# Minibinder variants against a subtilisin inhibitor domain protein

The target is a subtilisin inhibitor domain-containing protein from Streptosporangiales.

Target sequence: MSFVLTAARRLAALGLCAAATLAGPFATLPAHAAAGADLYITVTPRDGGAYSMHLTCDPDGGLHPYPGAACDALRSVDGYLRDLEVDPGPCPMIWDPVEVEAQGHWYGRPESYYEEFPNRCVLERELGPVAG

Starting binder sequence: MTDAELRRLASGGLDSAEGYRLYREIRRELRRRNGDSDEAVRRNRRRAWALAVELQAAGRTTVDPADLQ

The predicted pose of the binder on its target:
Amino acid sequence: MSFVLTAARRLAALGLCAAATLAGPFATLPAHAAAGADLYITVTPRDGGAYSMHLTCDPDGGLHPYPGAACDALRSVDGYLRDLEVDPGPCPMIWDPVEVEAQGHWYGRPESYYEEFPNRCVLERELGPVAG
Amino acid sequence: MTDAELRRLASGGLDSAEGYRLYREIRRELRRRNGDSDEAVRRNRRRAWALAVELQAAGRTTVDPADLQ
Repeated sequence: MSFVLTAARRLAALGLCAAATLAGPFATLPAHAAAGADLYITVTPRDGGAYSMHLTCDPDGGLHPYPGAACDALRSVDGYLRDLEVDPGPCPMIWDPVEVEAQGHWYGRPESYYEEFPNRCVLERELGPVAG
Repeated sequence: MTDAELRRLASGGLDSAEGYRLYREIRRELRRRNGDSDEAVRRNRRRAWALAVELQAAGRTTVDPADLQ
């Protein structure tokens, strides 16, 4: 009685699994529309508390707190992070370094960036929203 | 220069606006002279910071070519 119905249900479940493999067109995912730019940015203070972000531009997004403002800053310097001076102004003359690394692409151009900022104030003056 | 040496130079209540302006000027000039490799950038930034502190402490508002030798 129940044994035959249970076996039929198991075969139906296996059939659903086979139907999932017949969805083979989903294994050929559509070509992903790449963002115009993508950057993986890591900020490392000397004493710990490192954090990382993923920034995309065009469309502006990723896992970044200020993607619009960050992409606007980068567009103003054609994606050359080393040329950023977002909000120049005074900073304390204190040596408390913060390292920043960034790697990715800017509209097809490979980008690799490294800076040791003298302190967080200088980092914020130069990188602005790009550093989160 | 070592981090310990740089921290000792950063004392003394210097006016951060002039020190920072000197730092930026020196850093740009060292980049132009020495290029942009990661090691050059790090060395140039440390040197620019130290020199800006020293020049400001000396009452200087400008950088001369001899300062960069």

All structures here are computed, so every effect on binding is a prediction, not a measurement.

## 1. Y23M/D38L

In the starting binder, the first parent, Tyr23 on helix 2 rests against target Pro118, and Asp38 on helix 3 against target Tyr114. The design comes out about level in the prediction, and neither edit is kept. Met23 adds target Val122 and Leu38 stays on Tyr114, while binder Ala10 and Arg45 lose some packing. Gains and losses may cancel.

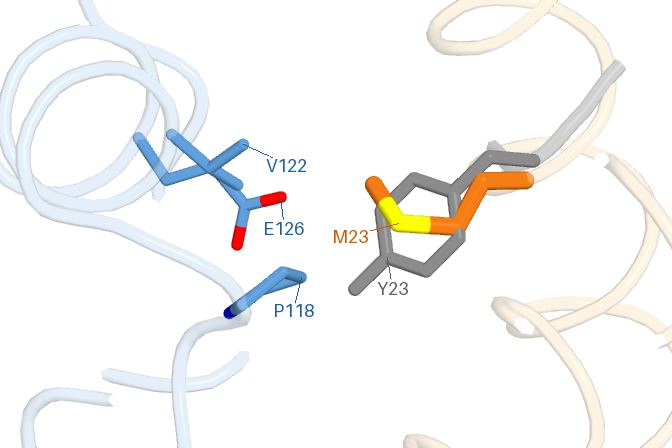
Y23M, with the old side chain in gray, the new one in orange, and target Pro118, Val122 and Glu126 in blue. The close-ups each come from a single predicted structure, whose polar contacts are dashed; a bond that most other predictions lack is treated as absent in the text.

## 2. R45L

Binder Arg45, on helix 3, forms salt bridges with target Glu115 and Glu126, hydrogen-bonds to the Glu116 backbone and lies along Glu116, Phe117 and Pro118. Leucine comes out far ahead in the prediction, and this design becomes the parent. Leu45 gives up the polar bonds and sits against target Trp95, Glu116 and Pro118. A compact nonpolar group probably suits the tryptophan and proline rings better than a long, charged one.

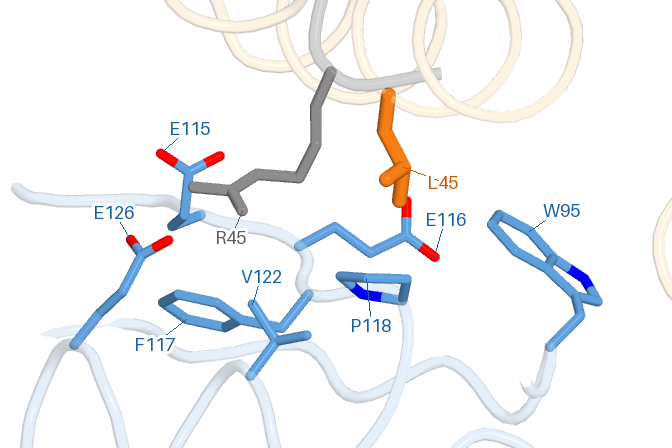
R45L among target Trp95, Glu115, Glu116, Phe117, Pro118 and Glu126.

## 3. R7M

In the parent, Arg7 on helix 1 leans on target Trp95. The prediction is essentially unchanged, so arginine stays. Met7 meets the same ring, suggesting that this contact does not need a charge.

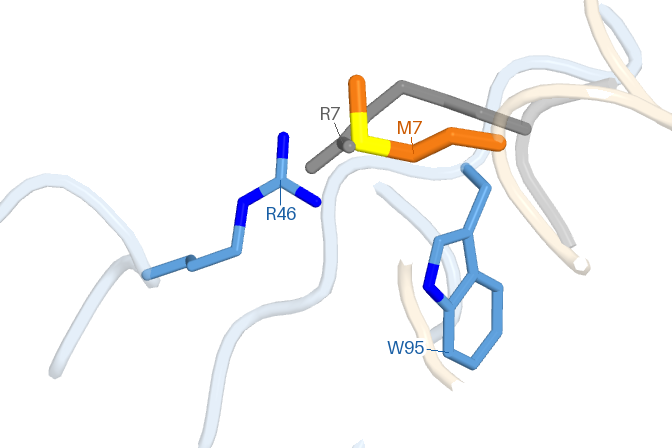
R7M beside target Arg46 and Trp95.

## 4. S16F

Ser16, in the loop before binder helix 2, only grazes target Cys91, Pro92 and Met93. Design and parent finish about even in the prediction, and the edit is dropped. Phe16 makes fuller contact with Cys91 and Pro92, but extra bulk here appears to add little.

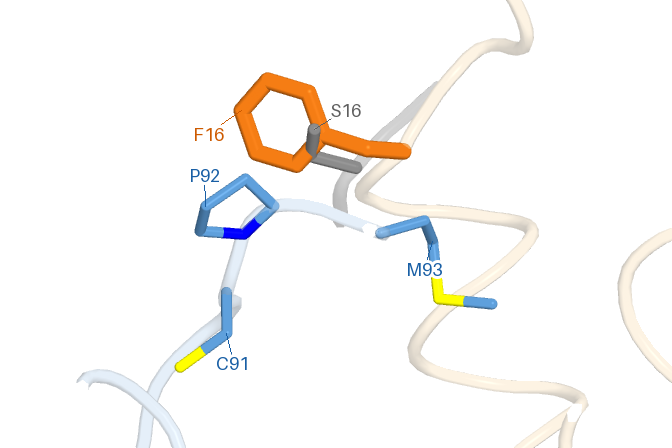
S16F next to target Cys91, Pro92 and Met93.

## 5. R27A/R46K

Binder Arg27, on helix 2, pairs with target Glu115. Binder Arg46, on helix 3, pairs with target Glu116 and lies against Trp95. The design comes out behind in the prediction and is set aside. Ala27 has no steady target contact, Lys46 keeps only Trp95, and binder Arg42 loses its salt bridge to target Glu99. Lost charge pairing is the likely cost, though the edits cannot be judged separately.

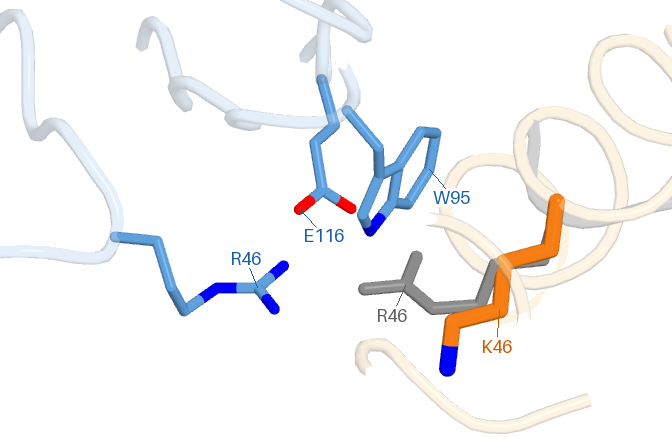
The binder's R46K edit, with the target's own Arg46, Trp95 and Glu116.

## 6. L45M

Binder Leu45 sits against target Trp95, Glu116 and Pro118. With methionine the design falls far behind in the prediction, so leucine remains. Met45 keeps those neighbors and extends to target Phe117, as arginine did, while binder Arg42 loses contact with target Tyr114. Being nonpolar is apparently not enough: this site may accommodate long, flexible side chains poorly.

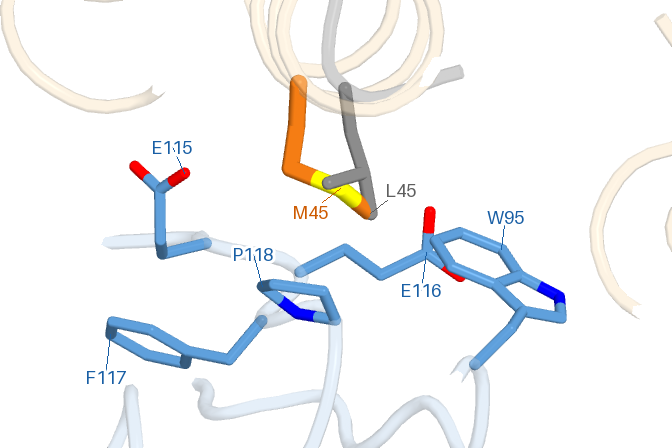
L45M with target Trp95, Glu115, Glu116, Phe117 and Pro118.

## 7. W49Y

Trp49, on binder helix 3, spans target Met93, Ile94, Trp95 and Pro118. The prediction puts tyrosine behind, and tryptophan is retained. Tyr49 touches the same residues and adds a hydrogen bond to the Met93 backbone. The broader indole probably covers this hydrophobic patch more fully, which the new bond does not make up for.

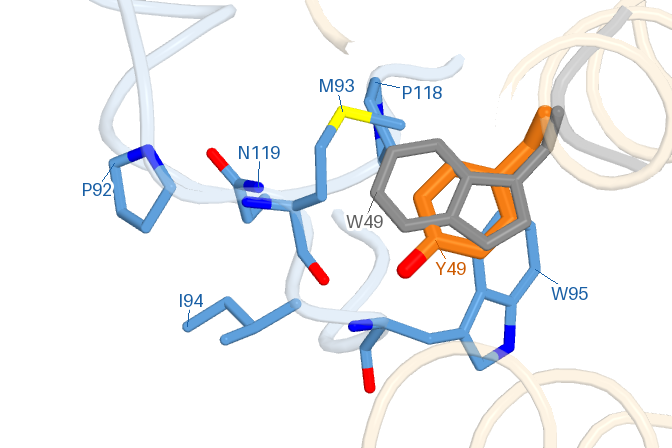
W49Y against target Met93, Ile94, Trp95 and Pro118.

## 8. E54R

Glu54, on binder helix 3, makes no lasting contact with the target. Reversing its charge leaves the prediction about where it was, and the parent stands. Arg54 finds no partner either, which likely explains the indifference.

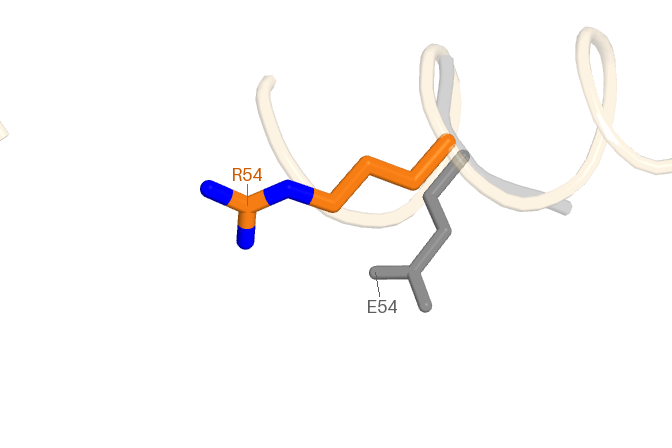
E54R, with no target residue near enough to draw.

## 9. A17E

Ala17, early in binder helix 2, just brushes target Pro90. The result is a near tie in the prediction, and the edit is not kept. Glu17 rests more fully on Pro90, but a charged side chain may gain little from a nonpolar ring.

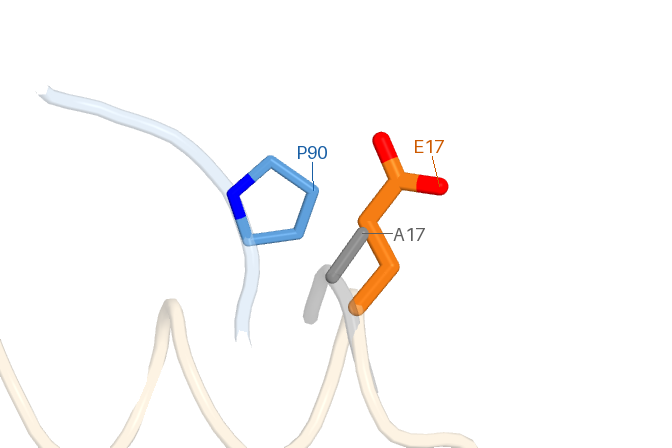
A17E beside target Pro90.

## 10. L14E/L45A

Binder Leu14, in the loop after helix 1, has no steady target partner, while Leu45 touches target Trp95, Glu116 and Pro118. This design comes out ahead in the prediction, and both edits carry forward. Glu14 only skims target Cys91, Pro92 and Met93, and Ala45 hardly reaches Glu115 and Glu116. However, binder Asp15 now contacts target Cys91, and binder Ser16 forms a backbone-to-backbone hydrogen bond with it. The loop may be seating better, through either edit or both.

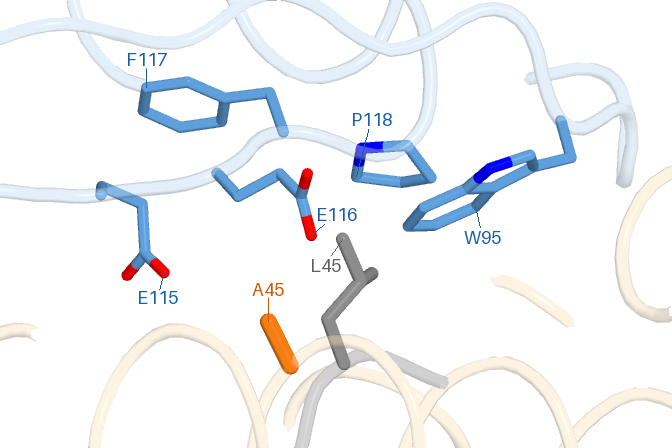
L45A with target Trp95, Glu115, Glu116, Phe117 and Pro118.

## 11. A17I

In the new parent, Ala17 rests on target Pro90. Isoleucine moves the design ahead in the prediction, making it the parent. Ile17 covers target Gly89 as well as Pro90. Nearby, binder Asp15 gains contact with target Pro92 and binder Ser16 with target Met93, while binder Tyr20 switches its hydrogen bond from target Glu126 to Glu85. A branched hydrocarbon plausibly fits this glycine-proline surface better than alanine or glutamate, although glutamate was tried in a different parent.

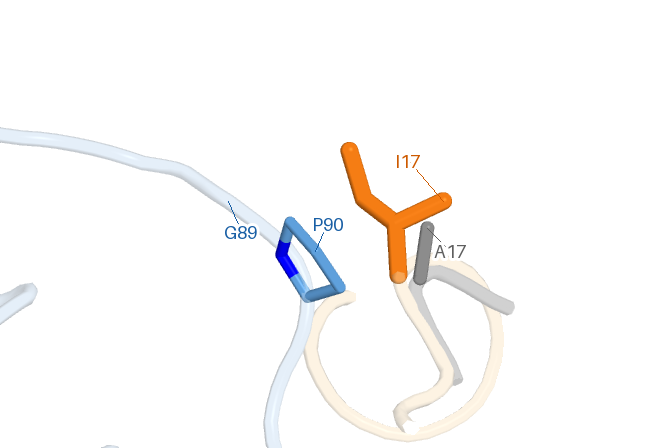
A17I against target Gly89 and Pro90.

## 12. V53L

Val53, on binder helix 3, touches target Met93. The design lands behind its parent in the prediction, so valine stays. Leu53 still touches Met93, and elsewhere binder Asp15 leaves target Pro90 while new polar contacts appear. The contacts do not clearly explain the result.

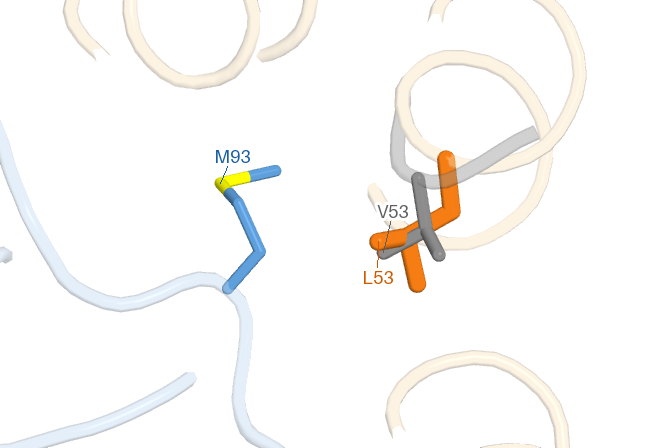
V53L beside target Met93.

## 13. D38K

Binder Asp38 lies against target Tyr114. Lysine makes no real difference to the prediction and is not adopted. Lys38 keeps Tyr114 and adds a salt bridge to target Glu101, perhaps one too exposed to water to matter much.

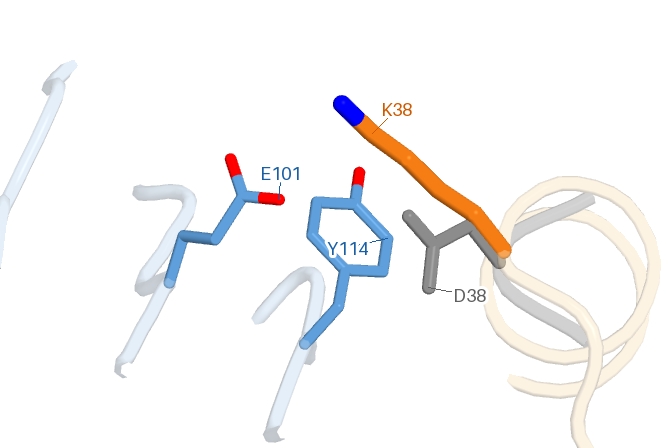
D38K with target Glu101 and Tyr114.

## 14. R7S

Binder Arg7 still leans on target Trp95. Serine comes out roughly level in the prediction, and the parent is unchanged. Ser7 scarcely reaches target Arg46 and Trp95. Taken with the methionine result, this suggests that position 7 contributes little.

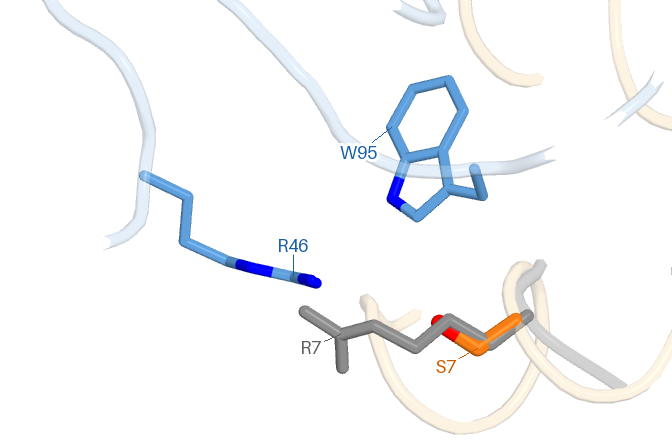
R7S near target Arg46 and Trp95.

## 15. D3W/R27Y

Binder Asp3, on helix 1, pairs with target Arg46 and both touches and hydrogen-bonds to Trp95, though it sits near the like-charged Glu116. Binder Arg27 bridges target Glu115 and Glu126. In the prediction the design comes out behind, and both edits are discarded. Trp3 makes no steady contact, and Tyr27 trades the salt bridges for hydrogen bonds to target Arg82 and Glu115. Binder Leu6, Ala10 and Ser11 also lose their hold on the target from Met93 to Trp95. A looser helix 1 region, lost charge pairing or both could be responsible.

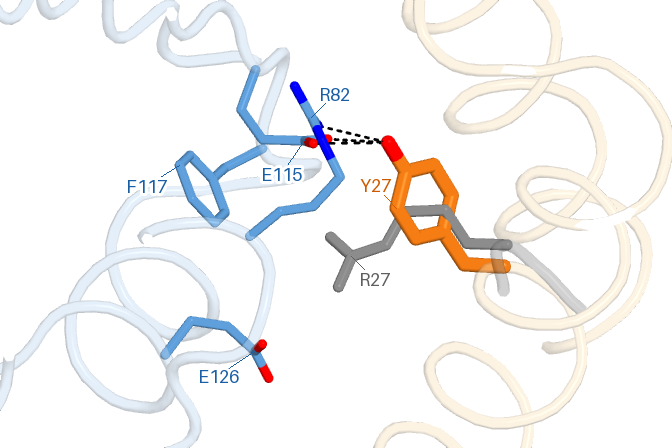
R27Y among target Arg82, Glu115, Phe117 and Glu126.

## 16. V41L

Val41, on binder helix 3, contacts target Tyr114 and Glu115. The prediction hardly moves, and valine is kept. Leu41 stays on Tyr114 and exchanges Glu115 for target Arg82, apparently an even trade.

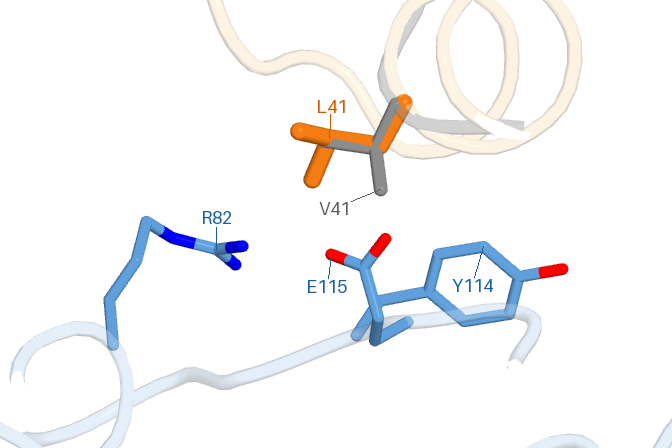
V41L with target Arg82, Tyr114 and Glu115.

## What the predictions favor

The best of the series is design 11, which differs from the start by L14E/A17I/R45A. It comes out far ahead of the start in the prediction, and its interface is modeled with confidence.

Final binder sequence: MTDAELRRLASGGEDSIEGYRLYREIRRELRRRNGDSDEAVRRNARRAWALAVELQAAGRTTVDPADLQ

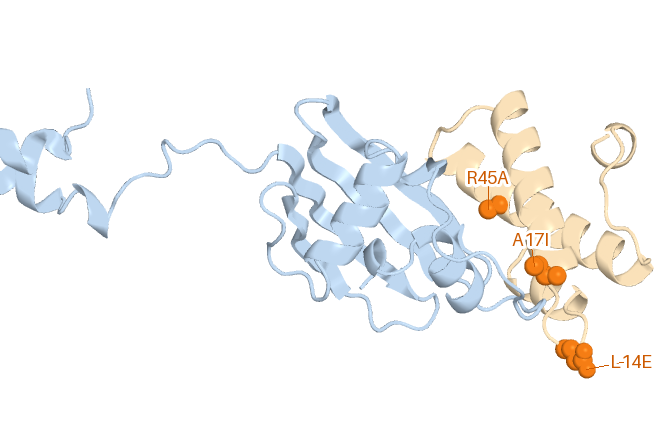
The final complex, with the target in pale blue, the binder in pale orange and side chains that differ from the start as orange spheres.

The predictions favor a binder that covers the target's hydrophobic patch of Met93, Ile94, Trp95 and Pro118 with carefully sized side chains. On the binder, that means tryptophan over tyrosine at 49, valine over leucine at 53, and a compact nonpolar residue at 45: leucine, or alanine as tested alongside Glu14. Isoleucine is favored at binder position 17, against target Gly89 and Pro90, while the preceding binder loop makes backbone hydrogen bonds to target Cys91 and Met93.

Around this patch, the favored design pairs charges: binder Arg27 with target Glu115 and Glu126, binder Arg46 with target Glu116, and binder Asp3 with target Arg46. These look worth keeping, although the evidence comes only from paired edits.

The clearest thing to avoid is a long side chain, arginine or methionine, at binder position 45. The edits tried at binder positions 7, 16, 23, 38, 41 and 54 leave predicted binding about the same, even where they add a contact or a salt bridge.